Biochemist: The target is a DUF3168 domain-containing protein: MDMFKITTEVRALLLDNPNIVSLIEDKIFPVIAPESTEGDFITYQRDGYKQVYTKYGVADQIPYVNVVAVSDDYNRNQELAVLIYDTLSGDFRNPDIHIQLEDSTEDFIDGKFIQILQFSIQQK

The starting nanobody is: QLQLVESGGGLVQAGGSLRLSCTASGSVSHMGWFRQGPGKEREFVAYINLGTGRIYYADSVKGRFTISRDNAKNTLYLQMNSLKSEDTAVYYCAAFPPSPYSRLVWGKGTRVTVSS

A model of the two together, with the target as the first chain:
């Protein structure tokens, strides 16, 4: 799996959940949402990686992806975060990956409630 | 651009059946049916990932509605059985093109009215 293209897989997995699609349709954007975006949305972006070493050098790299739920209502924001967690957590095929939540934080920025979920993505 | 054309809506008595069709003008990765009843928000009804074949139904329609497809005709069907008055809505076909930046495409909708 190309570490720099892993976020495309994350978006595809989110689109597999019709409950996410029902709430926000296609409003799942890389890095930044368009200024015209109304209502709840999700952004995602790669946020670093962890290197795994052996005596022969770097054996593996584990990319991290932040998936961010943005809403103007706290309860809806929490609901969206739960959907993201349930959708992305676990083992997947084609590509064969394991996705695990590593950290979760809340914020309030520019009148919006924010749930930031950081996932690690390991190739199997 | 991807276009979706629905058909099959109409007036039916409670307990009856209808079959909706949606034909896509191009390739799609995900496709499904949503509905909007009077004074209600649009809700998901049935949805399919065309790559994996995995199908999802809303709890309110499980056991009564069945999604099926004809890949050669790029057509998705919704067979609606044991219809109830609460199934009255405009039914919309929706689809994603197979692209990581794709926008959700909606059909114009087809009206289903279930009379008691």
């Amino acid at each position: 799996m190309d570490m720099f293209k892993i976020t495309t897989e994350v978006r595809a997995l989110l689109l597999d959940n019709p409950n996410i699609v029902s709430l926000i349709e296609d409003k799942i954007f890389p890095v930044i949402a368009p200024e015209s975006t109304e209502g709840d949305f999700i952004t995602y972006q790669r946020d670093g990686y962890k290197q795994v070493y052996t005596k022969y050098g770097v054996a593996d790299q584990i990319p991290y992806v932040n998936v961010v739920a943005v809403s103007d209502d706290y309860n809806r924001n929490q609901e969206l975060a739960v959907l993201i967690y349930d959708t992305l957590s676990g083992d997947f095929r084609n590509p064969d990956i394991h996705i695990q939540l590593e950290d979760s934080t809340e914020d309030f920025i520019d009148g919006k409630f924010i749930q930031i979920l950081q996932f690690s993505i390991q190739q199997k | 651009q991807l276009q979706l054309v629905e058909s099959g809506g109409g007036l039916v008595q409670a307990g009856g059946s209808l079959r909706l069709s949606c034909t896509a003008s191009g390739s799609v990765s995900h496709m499904g049916w949503f509905r909007q009843g009077p004074g209600k928000e649009r809700e998901f009804v049935a949805y399919i990932n065309l790559g994996t074949g995995r199908i999802y139904y809303a709890d309110s329609v499980k056991g009564r509605f069945t999604i099926s497809r004809d890949n050669a005709k790029n057509t998705l069907y919704l067979q609606m059985n044991s219809l109830k008055s609460e199934d009255t809505a405009v039914y919309y076909c929706a689809a994603f093109p197979p692209s990581p930046y794709s926008r959700l495409v909606w059909g114009k909708g087809t009206r289903v009215t279930v009379s008691s």

All structures and effects on binding discussed here are computational predictions, not laboratory measurements.

Numbering sequentially along each chain, what does the binder substitution F96E do?

Structural biologist: F96 rests against target L15, V21 and D26. Glutamate is predicted to be severely damaging, and no reliable pose emerges. It probably buries a charge beside hydrophobic residues and an aspartate.

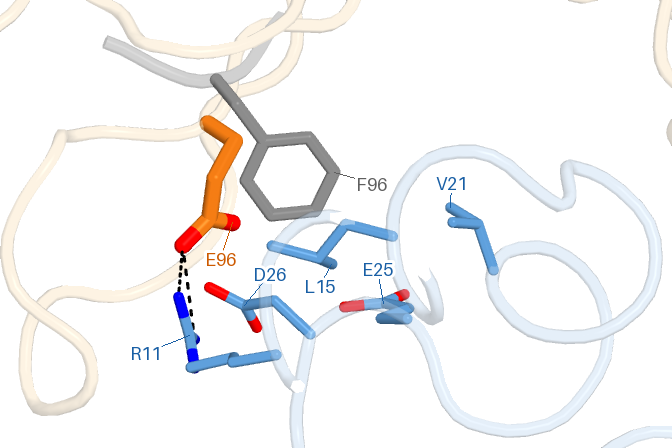
F96E near target L15, V21 and D26, with the old side chain gray, the new orange and target residues blue. Here and below, any dashes link polar atoms that lie close in one sampled model; the text counts only contacts that most of the models share.

Biochemist: What about H30W+P100R?

Structural biologist: H30 touches target L15 and hydrogen-bonds to D16; P100 touches target T8 and makes a backbone hydrogen bond with R11. The pair is predicted to destabilize the complex greatly. Without a dependable pose, neither substitution can be singled out.

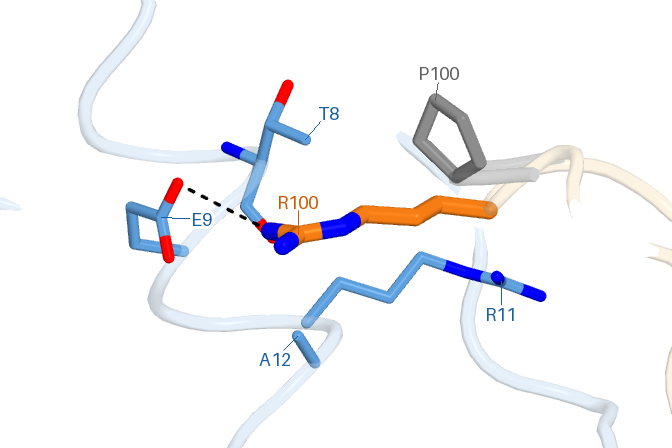
P100R near target T8 and R11.

Biochemist: And L104D?

Structural biologist: L104 lies against target E25 and D26, with a backbone hydrogen bond to D26. This mutant is far inferior by the score. Its placement is uncertain, plausibly because the neighboring carboxylates repel aspartate.

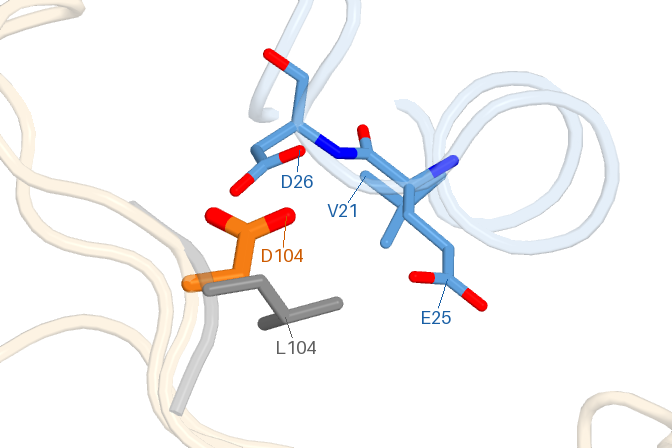
L104D near target E25 and D26.

Biochemist: How does Y47K+Y56V fare?

Structural biologist: Both tyrosines contact target P18, and Y47 hydrogen-bonds to the target's L15 backbone. Binding is predicted to diminish sharply, with no convincing pose. Removing both rings may leave P18 poorly covered.

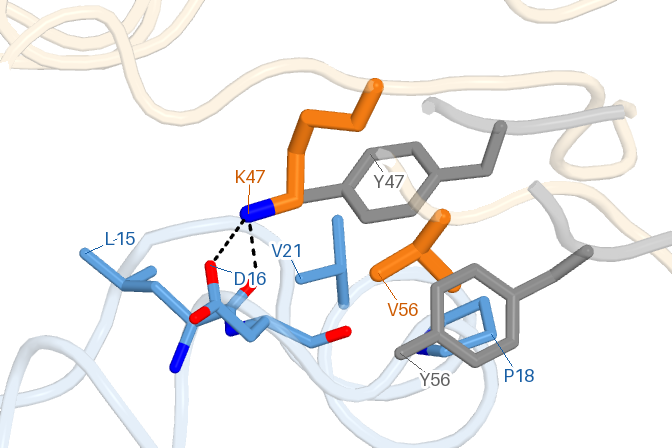
Y47K+Y56V near target L15 and P18.

Biochemist: And Y56Q?

Structural biologist: Y56 leans on target P18. Glutamine is predicted to be highly advantageous, so this mutant becomes the parent. Q56 keeps that contact and adds a hydrogen bond to the target's D16 backbone, a likely source of the gain. Binder P100 trades its backbone bond for packing against target R11 and P30.

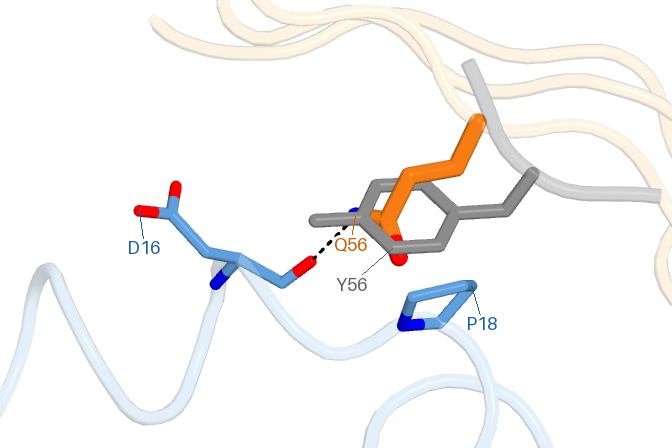
Y56Q beside target D16 and P18.

Biochemist: What does H30W+R103N do?

Structural biologist: H30 engages target L15 and D16, while R103 forms a salt bridge with target D26. The mutant is inferior by the score. The pose shifts, with W30 hydrogen-bonding to the target's L15 backbone and N103 to target R11. Losing the salt bridge and the bonds from binder Y47 and Q56 to the target backbone may outweigh those gains.

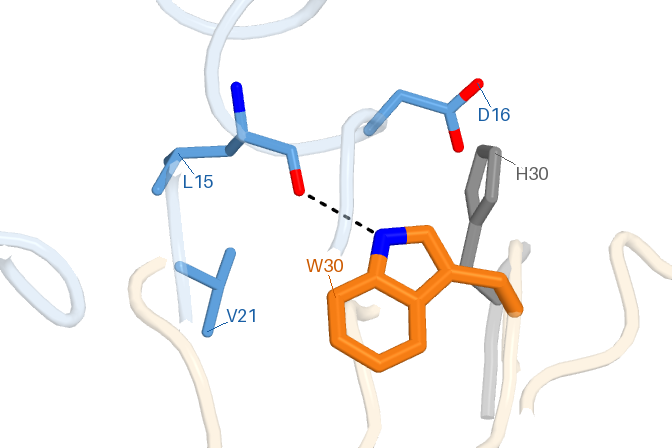
H30W near target L15 and D16.

Biochemist: And S99K+L104F?

Structural biologist: S99 grazes target R11, and L104 sits against target E25 and D26. Together the substitutions are predicted to diminish binding. K99 remains peripheral and F104 keeps the packing, but its backbone bond and binder R103's salt bridge, both to D26, disappear, which may explain the decline.

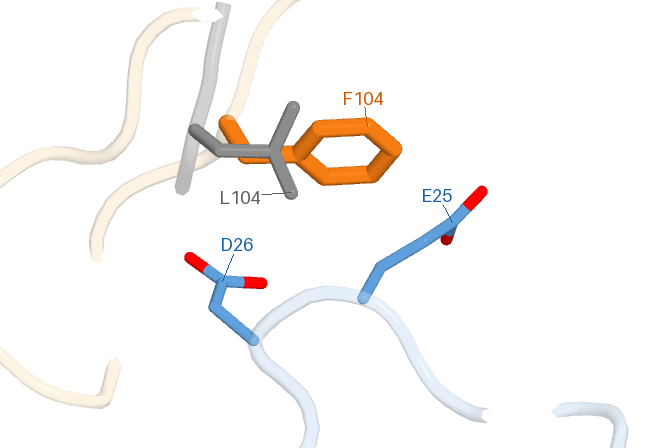
L104F beside target E25 and D26.

Biochemist: What happens with P100D?

Structural biologist: P100 contacts target R11 and P30. Aspartate is predicted to be tolerated, though the parent stays. D100 touches target T8 and makes a backbone hydrogen bond with R11, apparently an even exchange.

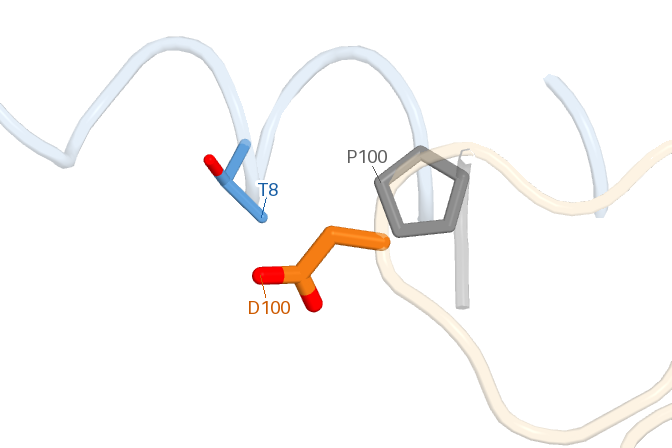
P100D near target T8.

Biochemist: And S99D+R103G?

Structural biologist: S99 skims target R11, while R103 pairs with target D26. This combination is predicted to destabilize the complex. D99 finds no lasting partner, and G103 hardly reaches D26. Lost side-chain contact or a floppier loop could be responsible.

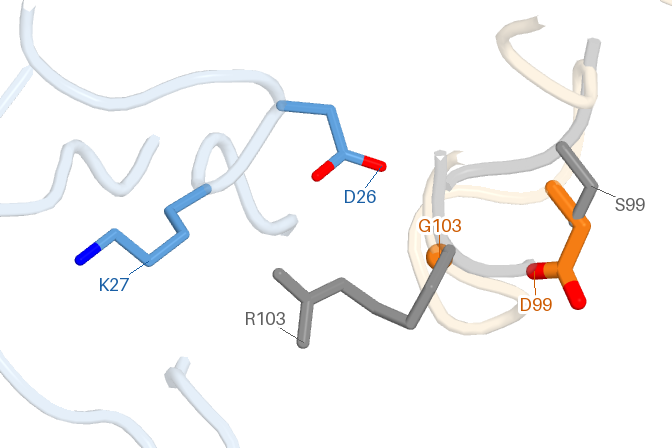
S99D+R103G with target D26 and K27.

Biochemist: How about F96L?

Structural biologist: F96 spans target L15, V21 and D26. Leucine is predicted to be damaging. It reaches only L15, suggesting that hydrophobicity without the ring's breadth is insufficient.

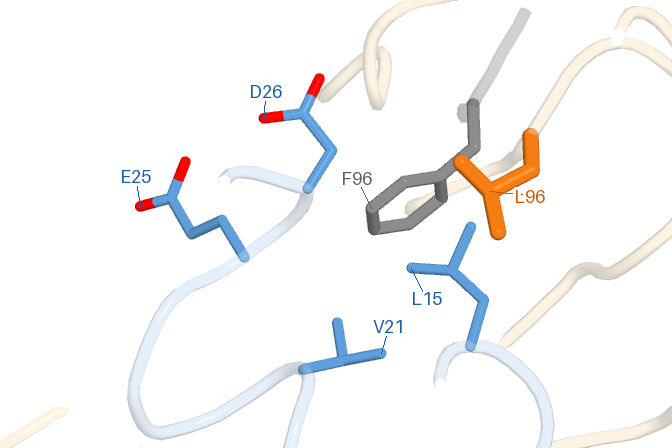
F96L near target L15, V21 and D26.

Biochemist: What does L104F do alone?

Structural biologist: L104 adjoins target E25 and D26. The mutant is level with the parent by the score and is not carried forward. F104 preserves both the packing and the backbone bond, so the earlier pair's decline probably involves S99K, alone or in combination.

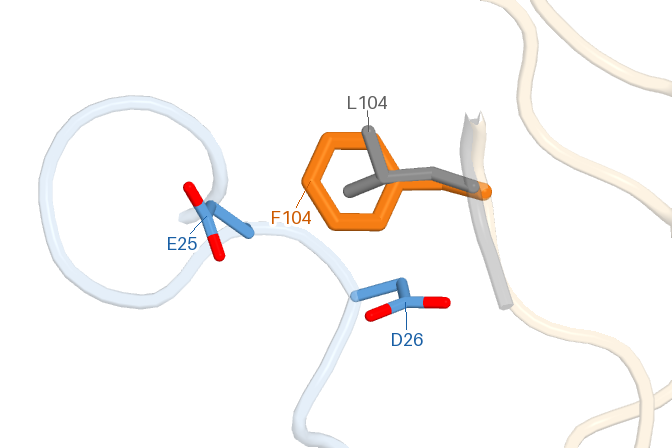
L104F with target E25 and D26.

Biochemist: And L104N?

Structural biologist: Replacing the same leucine beside target E25 and D26 is predicted to be very damaging. No trustworthy pose results. Since asparagine is neutral, repulsion alone cannot explain this position's preferences; it seems to need nonpolar bulk.

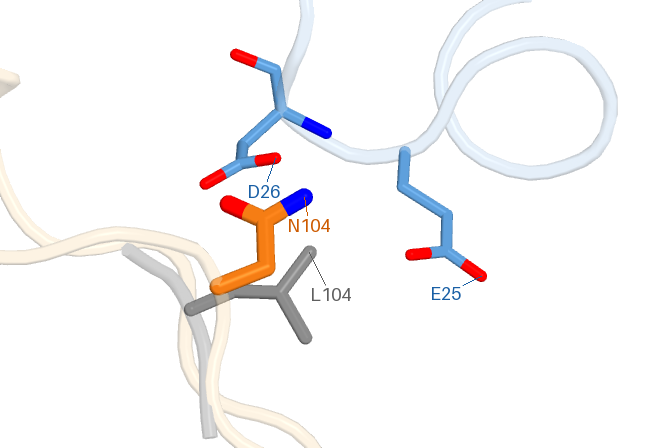
L104N near target E25 and D26.

Biochemist: What about Y47R+F96Y?

Structural biologist: Y47 bonds to the target's L15 backbone and touches D16 and P18; F96 covers target L15, V21 and D26. A large destabilization is predicted, with no settled pose. Either substitution could disturb the packing around L15.

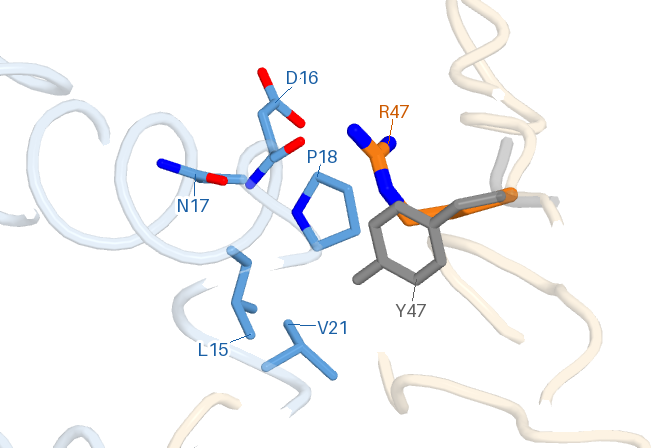
Y47R near target L15, D16 and P18.

Biochemist: And H30R+S99D?

Structural biologist: H30 touches target L15 and hydrogen-bonds to D16, while S99 brushes target R11. The mutant is superior by the score and becomes the parent. R30 keeps the L15 contact, forms a salt bridge with D16 and hydrogen-bonds to the target's A12 backbone. D99 has no consistent contact. That suggests a role for arginine, but neither substitution appears alone.

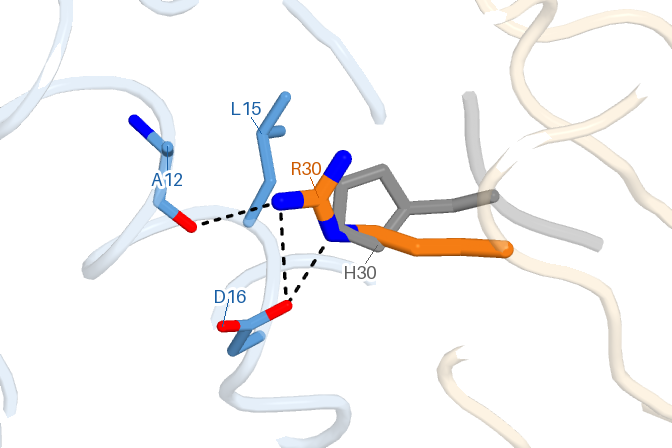
H30R beside target A12, L15 and D16.

Biochemist: How does Y47F+F96Y compare?

Structural biologist: Y47 bonds to the target's L15 backbone, and F96 meets target L15, V21 and D26. Predicted binding diminishes steeply. F47 still contacts target D16 and P18 but lacks the hydrogen bond, while Y96 retains only L15. Either loss could matter.

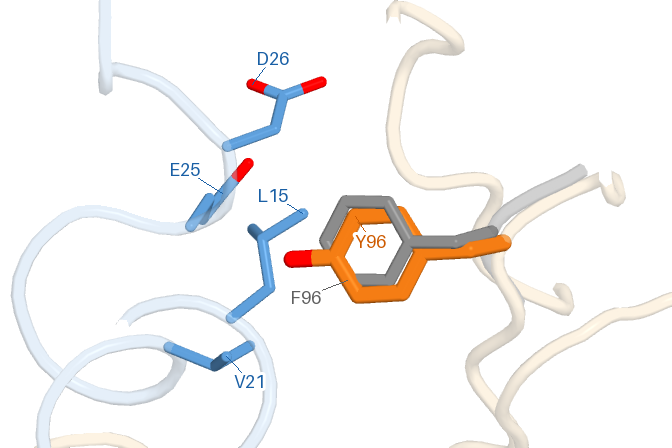
F96Y near target L15, V21 and D26.

Biochemist: And F96Y alone?

Structural biologist: F96 occupies that same patch of target L15, V21 and D26. Tyrosine is predicted to be severely damaging by itself, leaving no credible pose. Its hydroxyl probably fits poorly there. This could account for both pairs containing it, so the importance of binder Y47 remains unresolved.

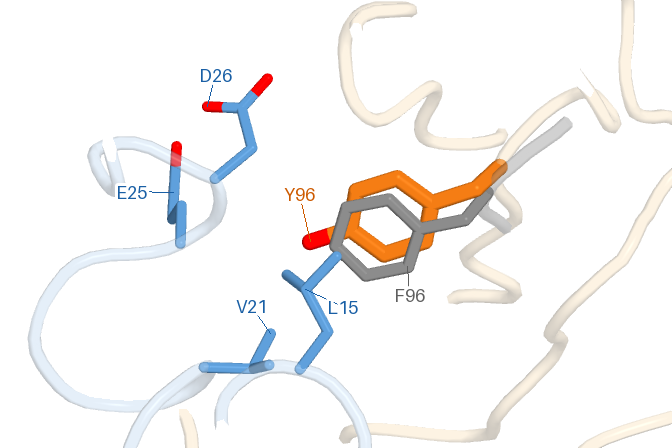
F96Y with target L15, V21, E25 and D26.

Biochemist: What about G51I+R103E?

Structural biologist: G51 has no regular target contact, whereas R103 forms the salt bridge with target D26. The pair is predicted to be tolerated, and the parent stays. I51 remains unengaged, and E103 lies against D26 despite their like charges. The contacts don't explain this tolerance, though the salt bridge appears dispensable.

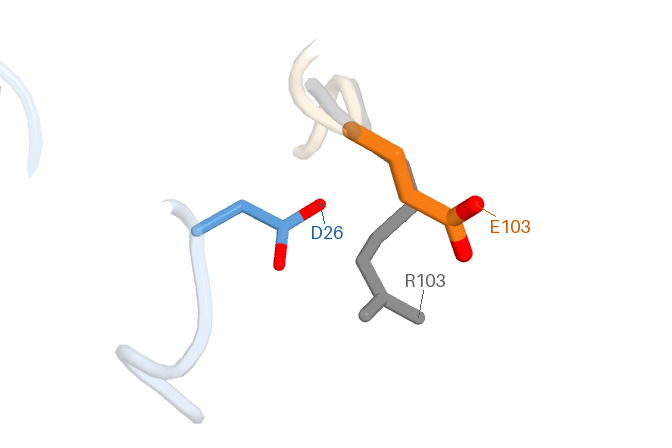
R103E beside target D26.

Biochemist: And Y101P?

Structural biologist: Y101 hydrogen-bonds to target T8. Predicted binding is essentially unchanged, and the parent is retained. P101 only grazes target R11, while binder P100's backbone bond and R103's salt bridge vanish. Perhaps loop stiffening compensates, or those bonds contribute little.

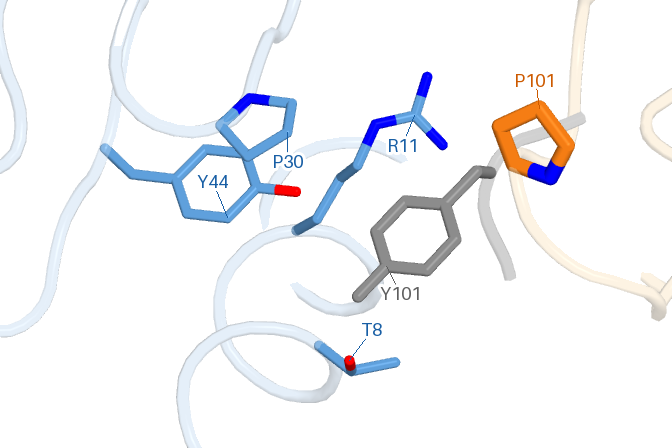
Y101P near target T8, R11 and P30.

Biochemist: What does S102P do?

Structural biologist: S102 makes a backbone hydrogen bond with target R11. Proline is predicted to stabilize the complex, and this mutant becomes the parent. P102 keeps that bond and adds packing against target L15. Binder Y101 leaves target T8 to contact R11, P30 and the I28 backbone, while binder P100 loses its backbone bond. Extra nonpolar contact and a more rigid loop plausibly help.

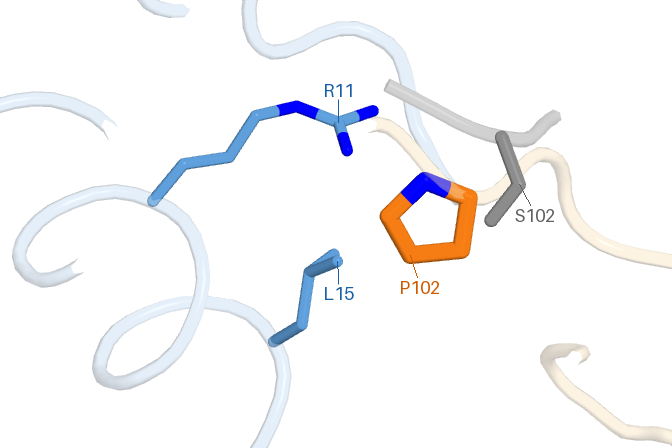
S102P beside target R11 and L15.

Biochemist: Which design is best overall?

Structural biologist: It carries H30R+Y56Q+S99D+S102P, has a confidently predicted interface and is far superior to the start by the score: QLQLVESGGGLVQAGGSLRLSCTASGSVSRMGWFRQGPGKEREFVAYINLGTGRIQYADSVKGRFTISRDNAKNTLYLQMNSLKSEDTAVYYCAAFPPDPYPRLVWGKGTRVTVSS

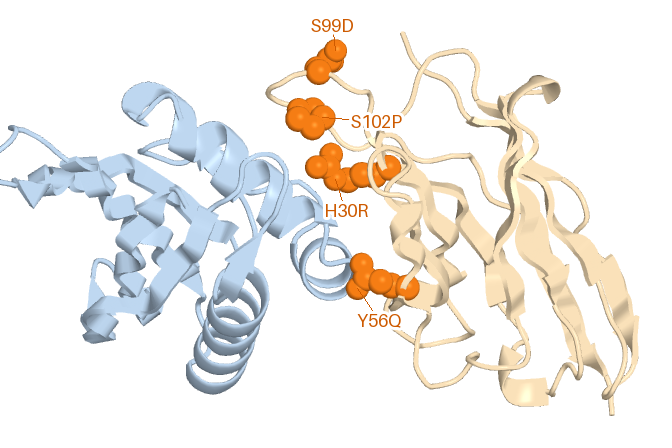
The final complex, with the target pale blue, the binder pale orange and the substituted side chains as orange spheres.

Biochemist: So what does this target want from a binder?

Structural biologist: The predictions favor nonpolar coverage of the target's helical surface at L15, P18 and V21, extending to the loop at E25 and D26. Binder position 96 prefers phenylalanine to every alternative tried, and 104 needs a sizeable hydrophobic side chain, either leucine or phenylalanine. Proline suits 102, where it adds to the coverage of target L15.

Around that core, they favor hydrogen-bond donors that reach target D16 and the nearby backbone: glutamine at binder position 56 and probably arginine at 30, whose gain is seen only alongside S99D. Keeping tyrosine at 47 is prudent, although its contribution is never isolated.

Binder positions 100, 101 and 103 look more permissive, but pairs containing glycine or asparagine at 103 are inferior by the score. The clearest things to avoid are charge, a hydroxyl or a smaller side chain at 96, and short polar or acidic residues at 104.